The surface covered by the binder spanned a short loop, neighbouring strands and parts of several helices, mixing charged side chains with hydrophobic ones. It belonged to an ArnR1-like winged helix-turn-helix domain-containing protein from Opitutae, and the binder was an antibody Fv. All structures here were predicted, and every verdict on binding was computed from them rather than measured.

Target sequence: MTPQKSQLAFQLKTLFMGSDGTIPESYARTVDKKQLAAWIKEGLIAHRRAEKLYALTPKGEARIK

Starting binder: VH: QVQLVQSGAEVKKPGSSVKVSCKASGYIFKSKTLHWVRQAPGQGLEWMGIILPRYGEAYYNQRFKGRVTITADESTSTAYMELSSLRSEDTAVYYCARMESRSEAFEYWGQGTLVTVSS VL: DIVMTQTPLSLSVTPGQPASISCRSSQSLLNYAGDNLLHWYLQKPGQSPQLLIYKASNRFSGVPDRFSGSGSGTDFTLKISRVEAEDVGVYYCMQPVDAPLTFGQGTKLEIK

Predicted structure:
């Protein structure tokens, strides 16, 4: 795992720490919007706008283990 | 088995409020979001809002202009929708529905609660 | 708001014949995972809505294979290959892409 991927995995893990794999939009207010977009584009998280949630995908769960 | 059981039909006067309950069973109440959807007689479906019971957060369709309050009571596994300043056009069947994470669809619906607003 | 437009608004179908319902959204319903977030519900007379098809083309558990969904982006179709008496009701498309969640106007299916 490259140093950049390890740092990104740690940031993603920290965001969902203590959660059930979901967090409300309100918890992500301070996260860099470009970073959120990158995780969504890579398929690591899903933005479930109807539920006002961000959710880890199976790929995202695997990335942070 | 997952069930959503709603409170009974109500008849209300214009200007009053109604509070409809939705008792959930067969799953961990905090684990899923619950939505409210209404249907006026002979009309289509209209989304009213959502409760995220794990976080105590609710969000609303702005068409109701702050007349809707959605809450949840974890101890009784019950969600509530309160609609205030009732008008005749609020006559409708009110449904609670649970959205599923995998499908992102409403797989479970309550039986509906008829609220009639008349003078 | 994402506007969902269904056509036709009503259908009268001879038993055993096919039926087709169109749903058009004002914005793309495709997400980054490649899912088209468009669902179809059936509301039979006197009942709550029930899920038929999720994410454009996936049949929900217990839904007969005569129901199929297709489409992508903004244009979607629900097809019933052979209409049966139990298929009577109002069909709604719905998007969960953004709040407020919105439904099509409904398509009433009747047997003639």
């Amino acid at each position: 795992m490259t140093p950049q991927k390890s740092q990104l995995a740690f940031q993603l893990k920290t965001l969902f720490m203590g959660s059930d794999g979901t967090i409300p939009e309100s918890y992500a207010r301070t996260v860099d919007k470009k970073q959120l977009a990158a995780w969504i584009k890579e398929g690591l998280i899903a933005h479930r706008r109807a539920e006002k949630l961000y959710a880890l995908t199976p790929k995202g769960e695997a990335r942070i283990k | 088995q997952v069930q959503l059981v709603q409170s009974g039909a109500e008849v209300k006067k214009p200007g009053s409020s109604v509070k409809v309950s939705c008792k959930a069973s067969g799953y961990i109440f905090k684990s899923k979001t619950l939505h409210w959807v209404r249907q006026a007689p002979g009309q289509g479906l209209e989304w009213m809002g959502i409760i995220l019971p794990r976080y105590g957060e609710a969000y609303y369709n702005q068409r109701f202009k702050g007349r809707v309050t959605i809450t949840a009571d974890e101890s009784t596994s019950t969600a509530y929708m309160e609609l205030s300043s009732l008008r005749s056009e609020d006559t409708a069947v009110y449904y609670c529905a649970r959205m599923e994470s995998r499908s992102e669809a409403f797989e479970y619906w309550g039986q509906g609660t008829l609220v009639t607003v008349s003078s | 708001d994402i506007v969902m437009t269904q056509t036709p608004l009503s259908l009268s179908v001879t038993p055993g014949q096919p039926a087709s319902i169109s749903c058009r959204s004002s914005q793309s319903l495709l997400n980054y995972a490649g899912d088209n977030l468009l669902h179809w519900y059936l509301q039979k007379p006197g009942q709550s809505p029930q899920l038929l098809i999720y994410k454009a083309s996936n049949r929900f558990s217990g839904v007969p294979d005569r129901f199929s969904g297709s489409g992508s982006g903004t244009d979607f179709t629900l097809k019933i290959s052979r209409v049966e008496a139990e298929d009577v009701g109002v069909y709604y498309c719905m998007q969960p892409v953004d709040a407020p969640l919105t439904f099509g106007q409904g398509t009433k299916l009747e047997i003639k």

The prefixes H: and L: mark the binder's heavy and light chains, and target residues have no prefix. Numbering runs sequentially along each chain.

## Step 1: H:55 and H:99

The first variant changed H:tyrosine 55 to phenylalanine in CDR-H2 and H:methionine 99 to isoleucine in CDR-H3. The predicted effect on affinity was detrimental. One substitution removed a hydroxyl and the other replaced a flexible side chain with a branched one. Neither this variant nor the start could be placed reliably on the target, so contacts offered no explanation. The start remained the running best.

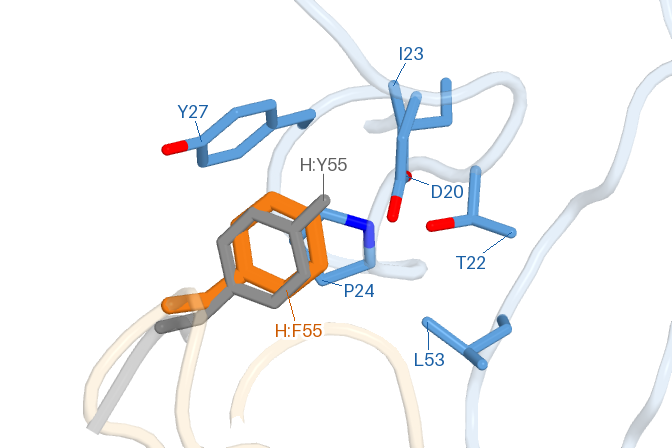
H:tyrosine 55 to phenylalanine beside Thr22, Pro24 and Tyr27, with the old side chain gray, the new one orange and target residues blue. The close-ups each come from a single predicted structure, whose polar contacts are dashed; the text follows the consensus of the predictions, so the two can differ.

## Step 2: H:50 and L:32

With H:isoleucine 50 to tyrosine in CDR-H2 and L:tyrosine 32 to aspartate in CDR-L1, the modelled association seemed to improve. The binder now took up a credible position. H:Tyr50 lay against Glu51 and hydrogen-bonded to its backbone, while L:Asp32 grazed Ile40 and Arg49. A small acidic residue may have suited the neighbourhood of Arg49, but the two contributions could not be separated. Both substitutions were carried forward.

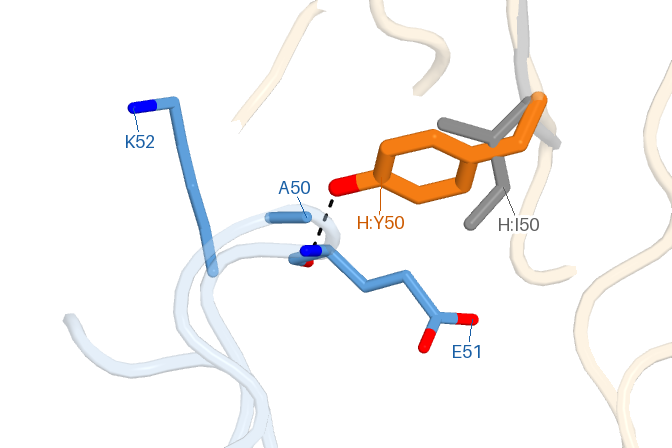
H:isoleucine 50 to tyrosine near Ala50, Glu51 and Lys52, with the old binder laid onto the new pose.

## Step 3: L:96 and L:97

Under a CDR-L3 variant combining L:proline 96 to serine and L:valine 97 to aspartate, interaction was predicted to be essentially unaffected. L:Ser96 only brushed Ala50, as the proline had. L:Asp97 formed a salt bridge with Arg49 but lacked the valine's backbone hydrogen bond to Ala50. Elsewhere, the heavy chain gained contacts with Thr22, Arg48 and Pro58. Gains and losses may have balanced, and neither substitution was kept.

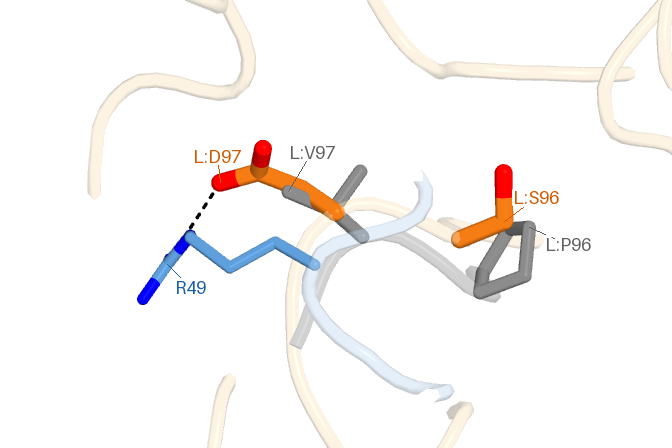
L:valine 97 to aspartate and L:proline 96 to serine, shown with Arg49.

## Step 4: H:104 and L:96

This step changed H:glutamate 104 to threonine in CDR-H3 and L:proline 96 to isoleucine. The expected effect on affinity was strongly detrimental. H:Glu104 had rested against Arg48 and L:Pro96 had lightly touched Ala50, whereas the variant had no dependable placement. Removing an acid beside an arginine or reshaping CDR-L3 could each have been responsible. The running best stood.

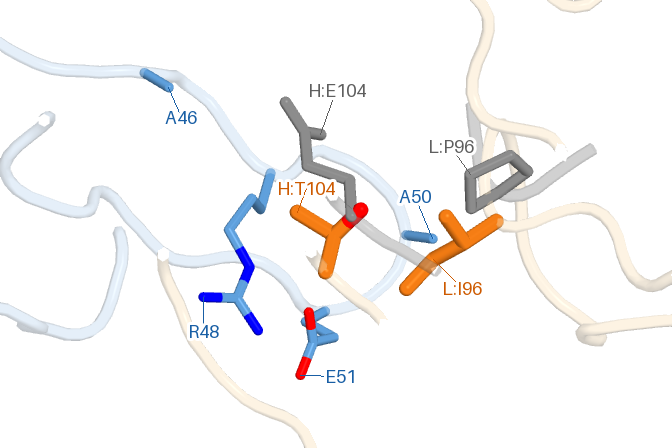
H:glutamate 104 to threonine and L:proline 96 to isoleucine, with Arg48, Ala50 and Glu51.

## Step 5: H:54 and H:101

With H:arginine 54 to serine in CDR-H2 and H:serine 101 to tyrosine in CDR-H3, the computed association seemed to deteriorate. H:Arg54 had formed a salt bridge with Asp20 and hydrogen bonds to the backbone of Gly18 and Ser19. The short serine made no lasting contact. H:Tyr101 leaned on Ala55 in place of a hydrogen bond to Arg48, and Arg49 switched its salt bridge from L:Asp98 to L:Asp32. The lost polar contacts probably outweighed the new packing, and the pair was dropped.

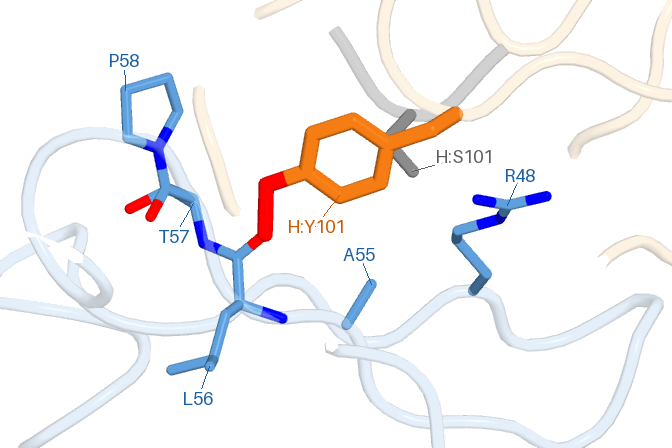
H:serine 101 to tyrosine, with Arg48, Ala55 and Pro58.

## Step 6: H:50 and L:96

Under the combination of H:tyrosine 50 to isoleucine and L:proline 96 to threonine, interaction was predicted to be favoured. The restored H:Ile50 still lay against Glu51, without the backbone hydrogen bond, and L:Thr96 only skimmed Ala50. Other contacts shifted. H:Leu52 settled against Leu53, H:Arg54 packed against Asp20, and H:Glu57 hydrogen-bonded to Ser26. Meanwhile, H:His35 left Glu51 and H:Ser31 left Asp20.

The benefit may therefore have come from a resettling of the interface. This variant became the running best. It differed from the start only at L:32 and L:96, so the advance over the start did not require H:Tyr50.

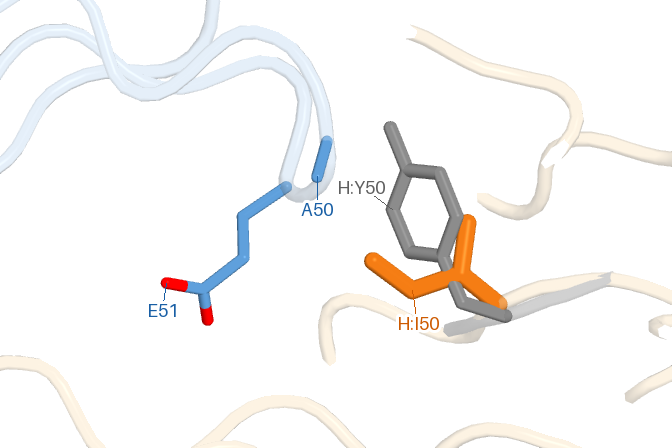
H:tyrosine 50 to isoleucine near Ala50 and Glu51, with the old binder laid onto the new pose.

## Step 7: H:57 and H:99

Next came H:glutamate 57 to isoleucine in CDR-H2 and H:methionine 99 to valine. The predicted effect on affinity was severely detrimental. H:Ile57 still met Pro24, but its hydrocarbon side chain could not hydrogen-bond to Ser26. The shorter H:Val99 scarcely reached Glu51, where methionine had packed. H:Thr33 and L:Leu101 also lost packing, and renewed contacts from H:Ser31 and H:His35 apparently did not compensate. Either substitution could have dominated, and neither was retained.

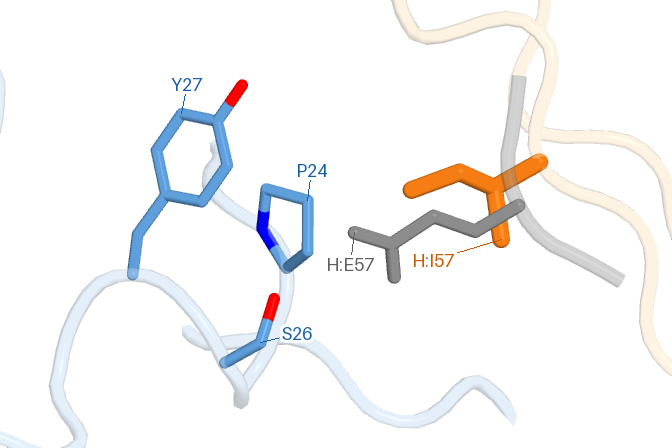
H:glutamate 57 to isoleucine, with Pro24, Ser26 and Tyr27.

## Step 8: H:33 and H:101

With H:threonine 33 to tyrosine in CDR-H1 and H:serine 101 to asparagine, the modelled association seemed to deteriorate sharply. The binder no longer had a well-defined position. H:Thr33 had both packed against and hydrogen-bonded to Glu51, whereas H:Ser101 had hardly touched Arg48. A bulky ring in the threonine's place was thus a plausible cause, though it was not tested alone. Both were discarded.

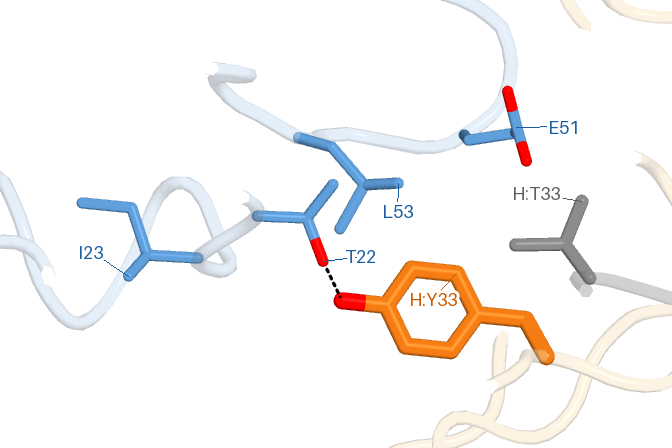
H:threonine 33 to tyrosine, with Thr22, Ile23, Glu51 and Leu53.

## Step 9: H:54

Under the single substitution H:arginine 54 to lysine, interaction was expected to be about the same. Lysine gave up the arginine's packing against Asp20 but preserved the salt bridge, suggesting that charge mattered more here than exact shape. The running best kept arginine.

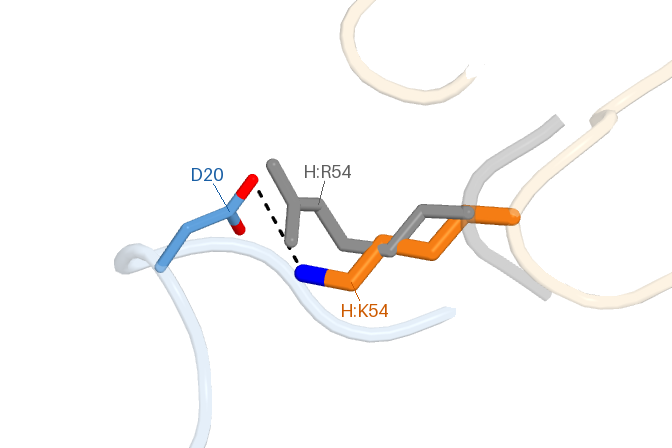
H:arginine 54 to lysine beside Asp20.

## Step 10: H:52

For H:leucine 52 to arginine in CDR-H2, the computed effect on affinity was strongly detrimental. Arginine stayed against Leu53 and added a hydrogen bond to Thr22. Elsewhere, H:Glu104 met Arg48, and L:Asp32 exchanged its contact with Ile40 for a salt bridge to Arg49. These contacts did not explain so large a loss, although partly burying a charge beside hydrophobic Leu53 may have been costly. Leucine stayed.

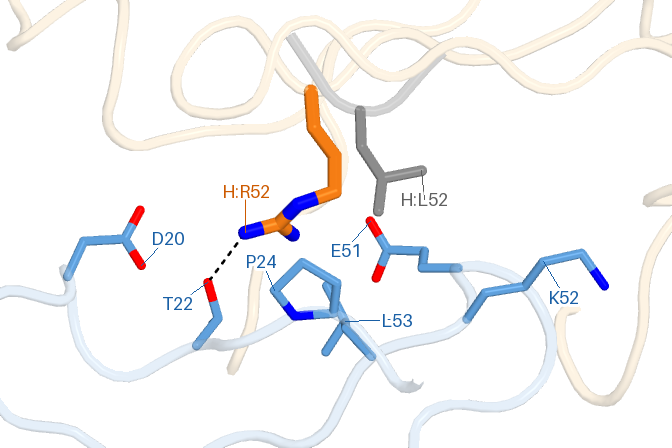
H:leucine 52 to arginine, with Thr22, Pro24, Glu51 and Leu53.

## Step 11: H:59

With H:tyrosine 59 to glutamate in CDR-H2, the predicted association seemed to deteriorate. Both side chains rested against Lys52, and glutamate formed no salt bridge despite its complementary charge. The broad aromatic ring probably offered a better surface for the lysine's hydrocarbon stem. Tyrosine was retained.

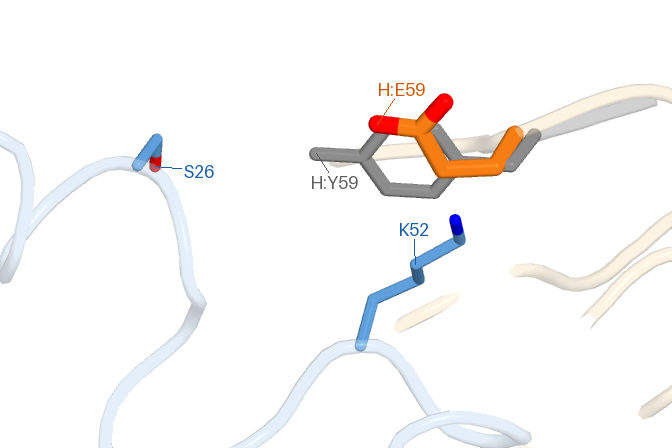
H:tyrosine 59 to glutamate, with Ser26 and Lys52.

## Step 12: H:54

Under the H:arginine 54 to leucine variant, interaction was predicted to be disfavoured. Leucine lost the salt bridge and made only glancing contact with Asp20. Taken with the tolerated lysine and the poorer serine-containing pair, this suggested a preference for a long, positively charged side chain. The running best was unchanged.

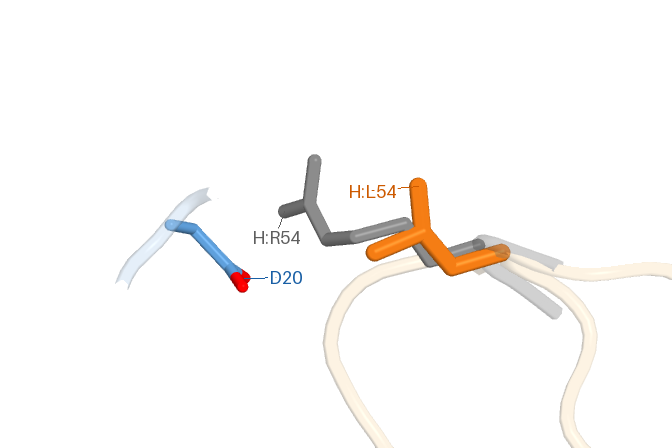
H:arginine 54 to leucine beside Asp20.

## Step 13: H:52 and H:99

This variant combined H:leucine 52 to phenylalanine with H:methionine 99 to phenylalanine. The expected effect on affinity was heavily detrimental. H:Phe52 reached Pro24, Glu51 and Lys52 as well as Leu53, and H:Phe99 reached Ala50 as well as Glu51. Wider contact need not mean a better fit, and either ring may have crowded Glu51. The pair was set aside.

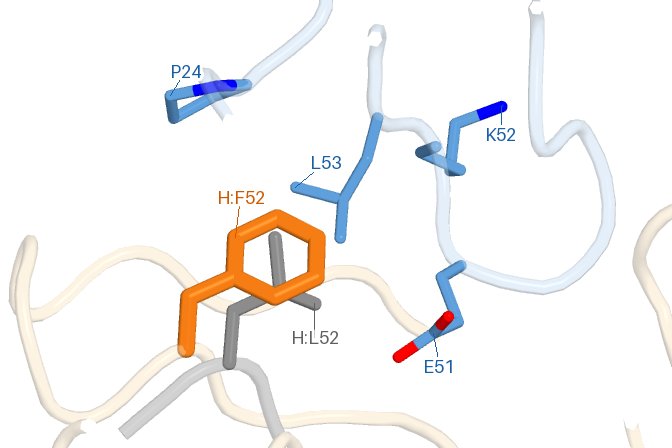
H:leucine 52 to phenylalanine, with Pro24, Glu51, Lys52 and Leu53.

## Step 14: L:101

With L:leucine 101 to valine in CDR-L3, the modelled association seemed to improve. Leucine had pressed against Ala50, which the shorter valine only just reached. Reduced contact did not itself explain the gain, but less bulk may have let the surrounding interface sit more comfortably. The variant became the running best.

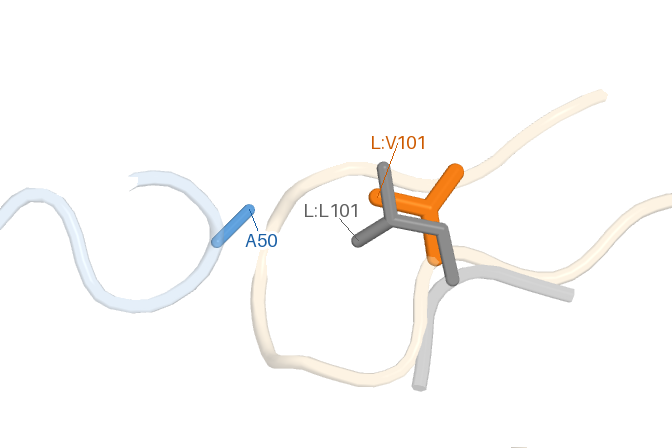
L:leucine 101 to valine beside Ala50.

## Step 15: L:97

Under the L:valine 97 to tyrosine variant, interaction was predicted to be largely unaffected. Both residues merely skirted Arg49 and Ala50, so the larger ring apparently found nothing more to engage. Valine was kept.

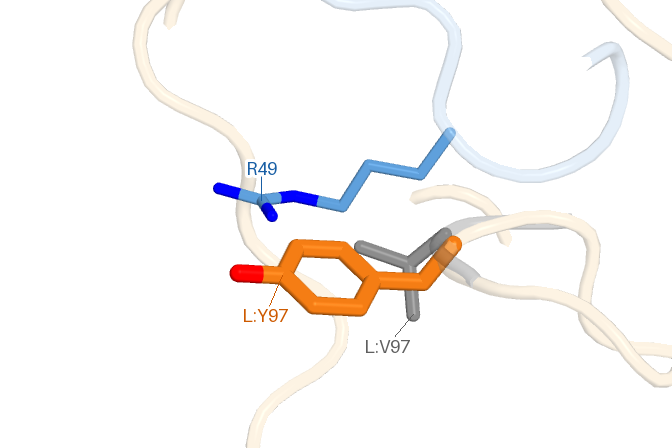
L:valine 97 to tyrosine beside Arg49.

## The resulting design

The variant from step 14 ranked best overall, with predicted binding far better than the start and an interface modelled with moderate confidence. It carried L:tyrosine 32 to aspartate, L:proline 96 to threonine and L:leucine 101 to valine, alongside the original heavy chain.

Final binder: VH: QVQLVQSGAEVKKPGSSVKVSCKASGYIFKSKTLHWVRQAPGQGLEWMGIILPRYGEAYYNQRFKGRVTITADESTSTAYMELSSLRSEDTAVYYCARMESRSEAFEYWGQGTLVTVSS VL: DIVMTQTPLSLSVTPGQPASISCRSSQSLLNDAGDNLLHWYLQKPGQSPQLLIYKASNRFSGVPDRFSGSGSGTDFTLKISRVEAEDVGVYYCMQTVDAPVTFGQGTKLEIK

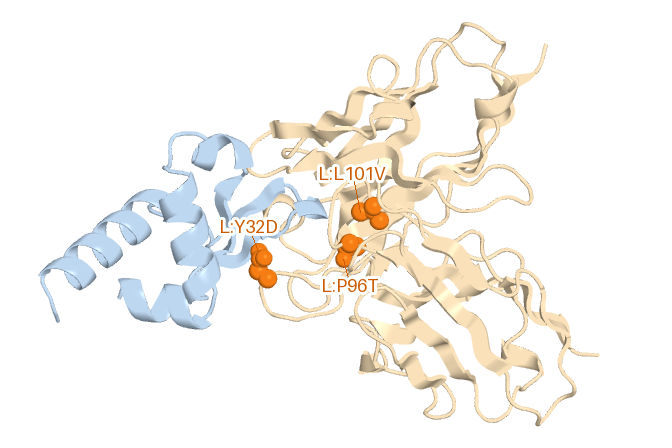
The final complex, with the target pale blue, the binder pale orange and side chains that differ from the start as orange spheres.

The predictions favoured an interface carried mainly by the heavy chain. Glu51 was met by the small hydrogen-bonding H:Thr33 and the aliphatic H:Ile50 and H:Met99. H:Tyr55 bonded to the Thr22 backbone and lay against Pro24 and Tyr27, while H:Glu57 supplied a polar partner for Ser26. Single substitutions gave the clearest preferences: leucine at H:52 against Leu53, an aromatic ring at H:59 against Lys52, and arginine or lysine at H:54 near Asp20, although the final model showed only packing there.

On the light chain, the favoured design placed L:Asp32 against Ile40 and L:Asp98 against Arg49, with compact L:Thr96 and L:Val101 near Ala50. L:97 tolerated varied side chains. The predictions argued against arginine at H:52, glutamate at H:59 and loss of the positive charge at H:54. Less certainly, because the evidence came from paired substitutions, they also disfavoured bulky rings at H:33, H:52 or H:99, branched replacements for H:Met99, and removal of the acids at H:57 and H:104.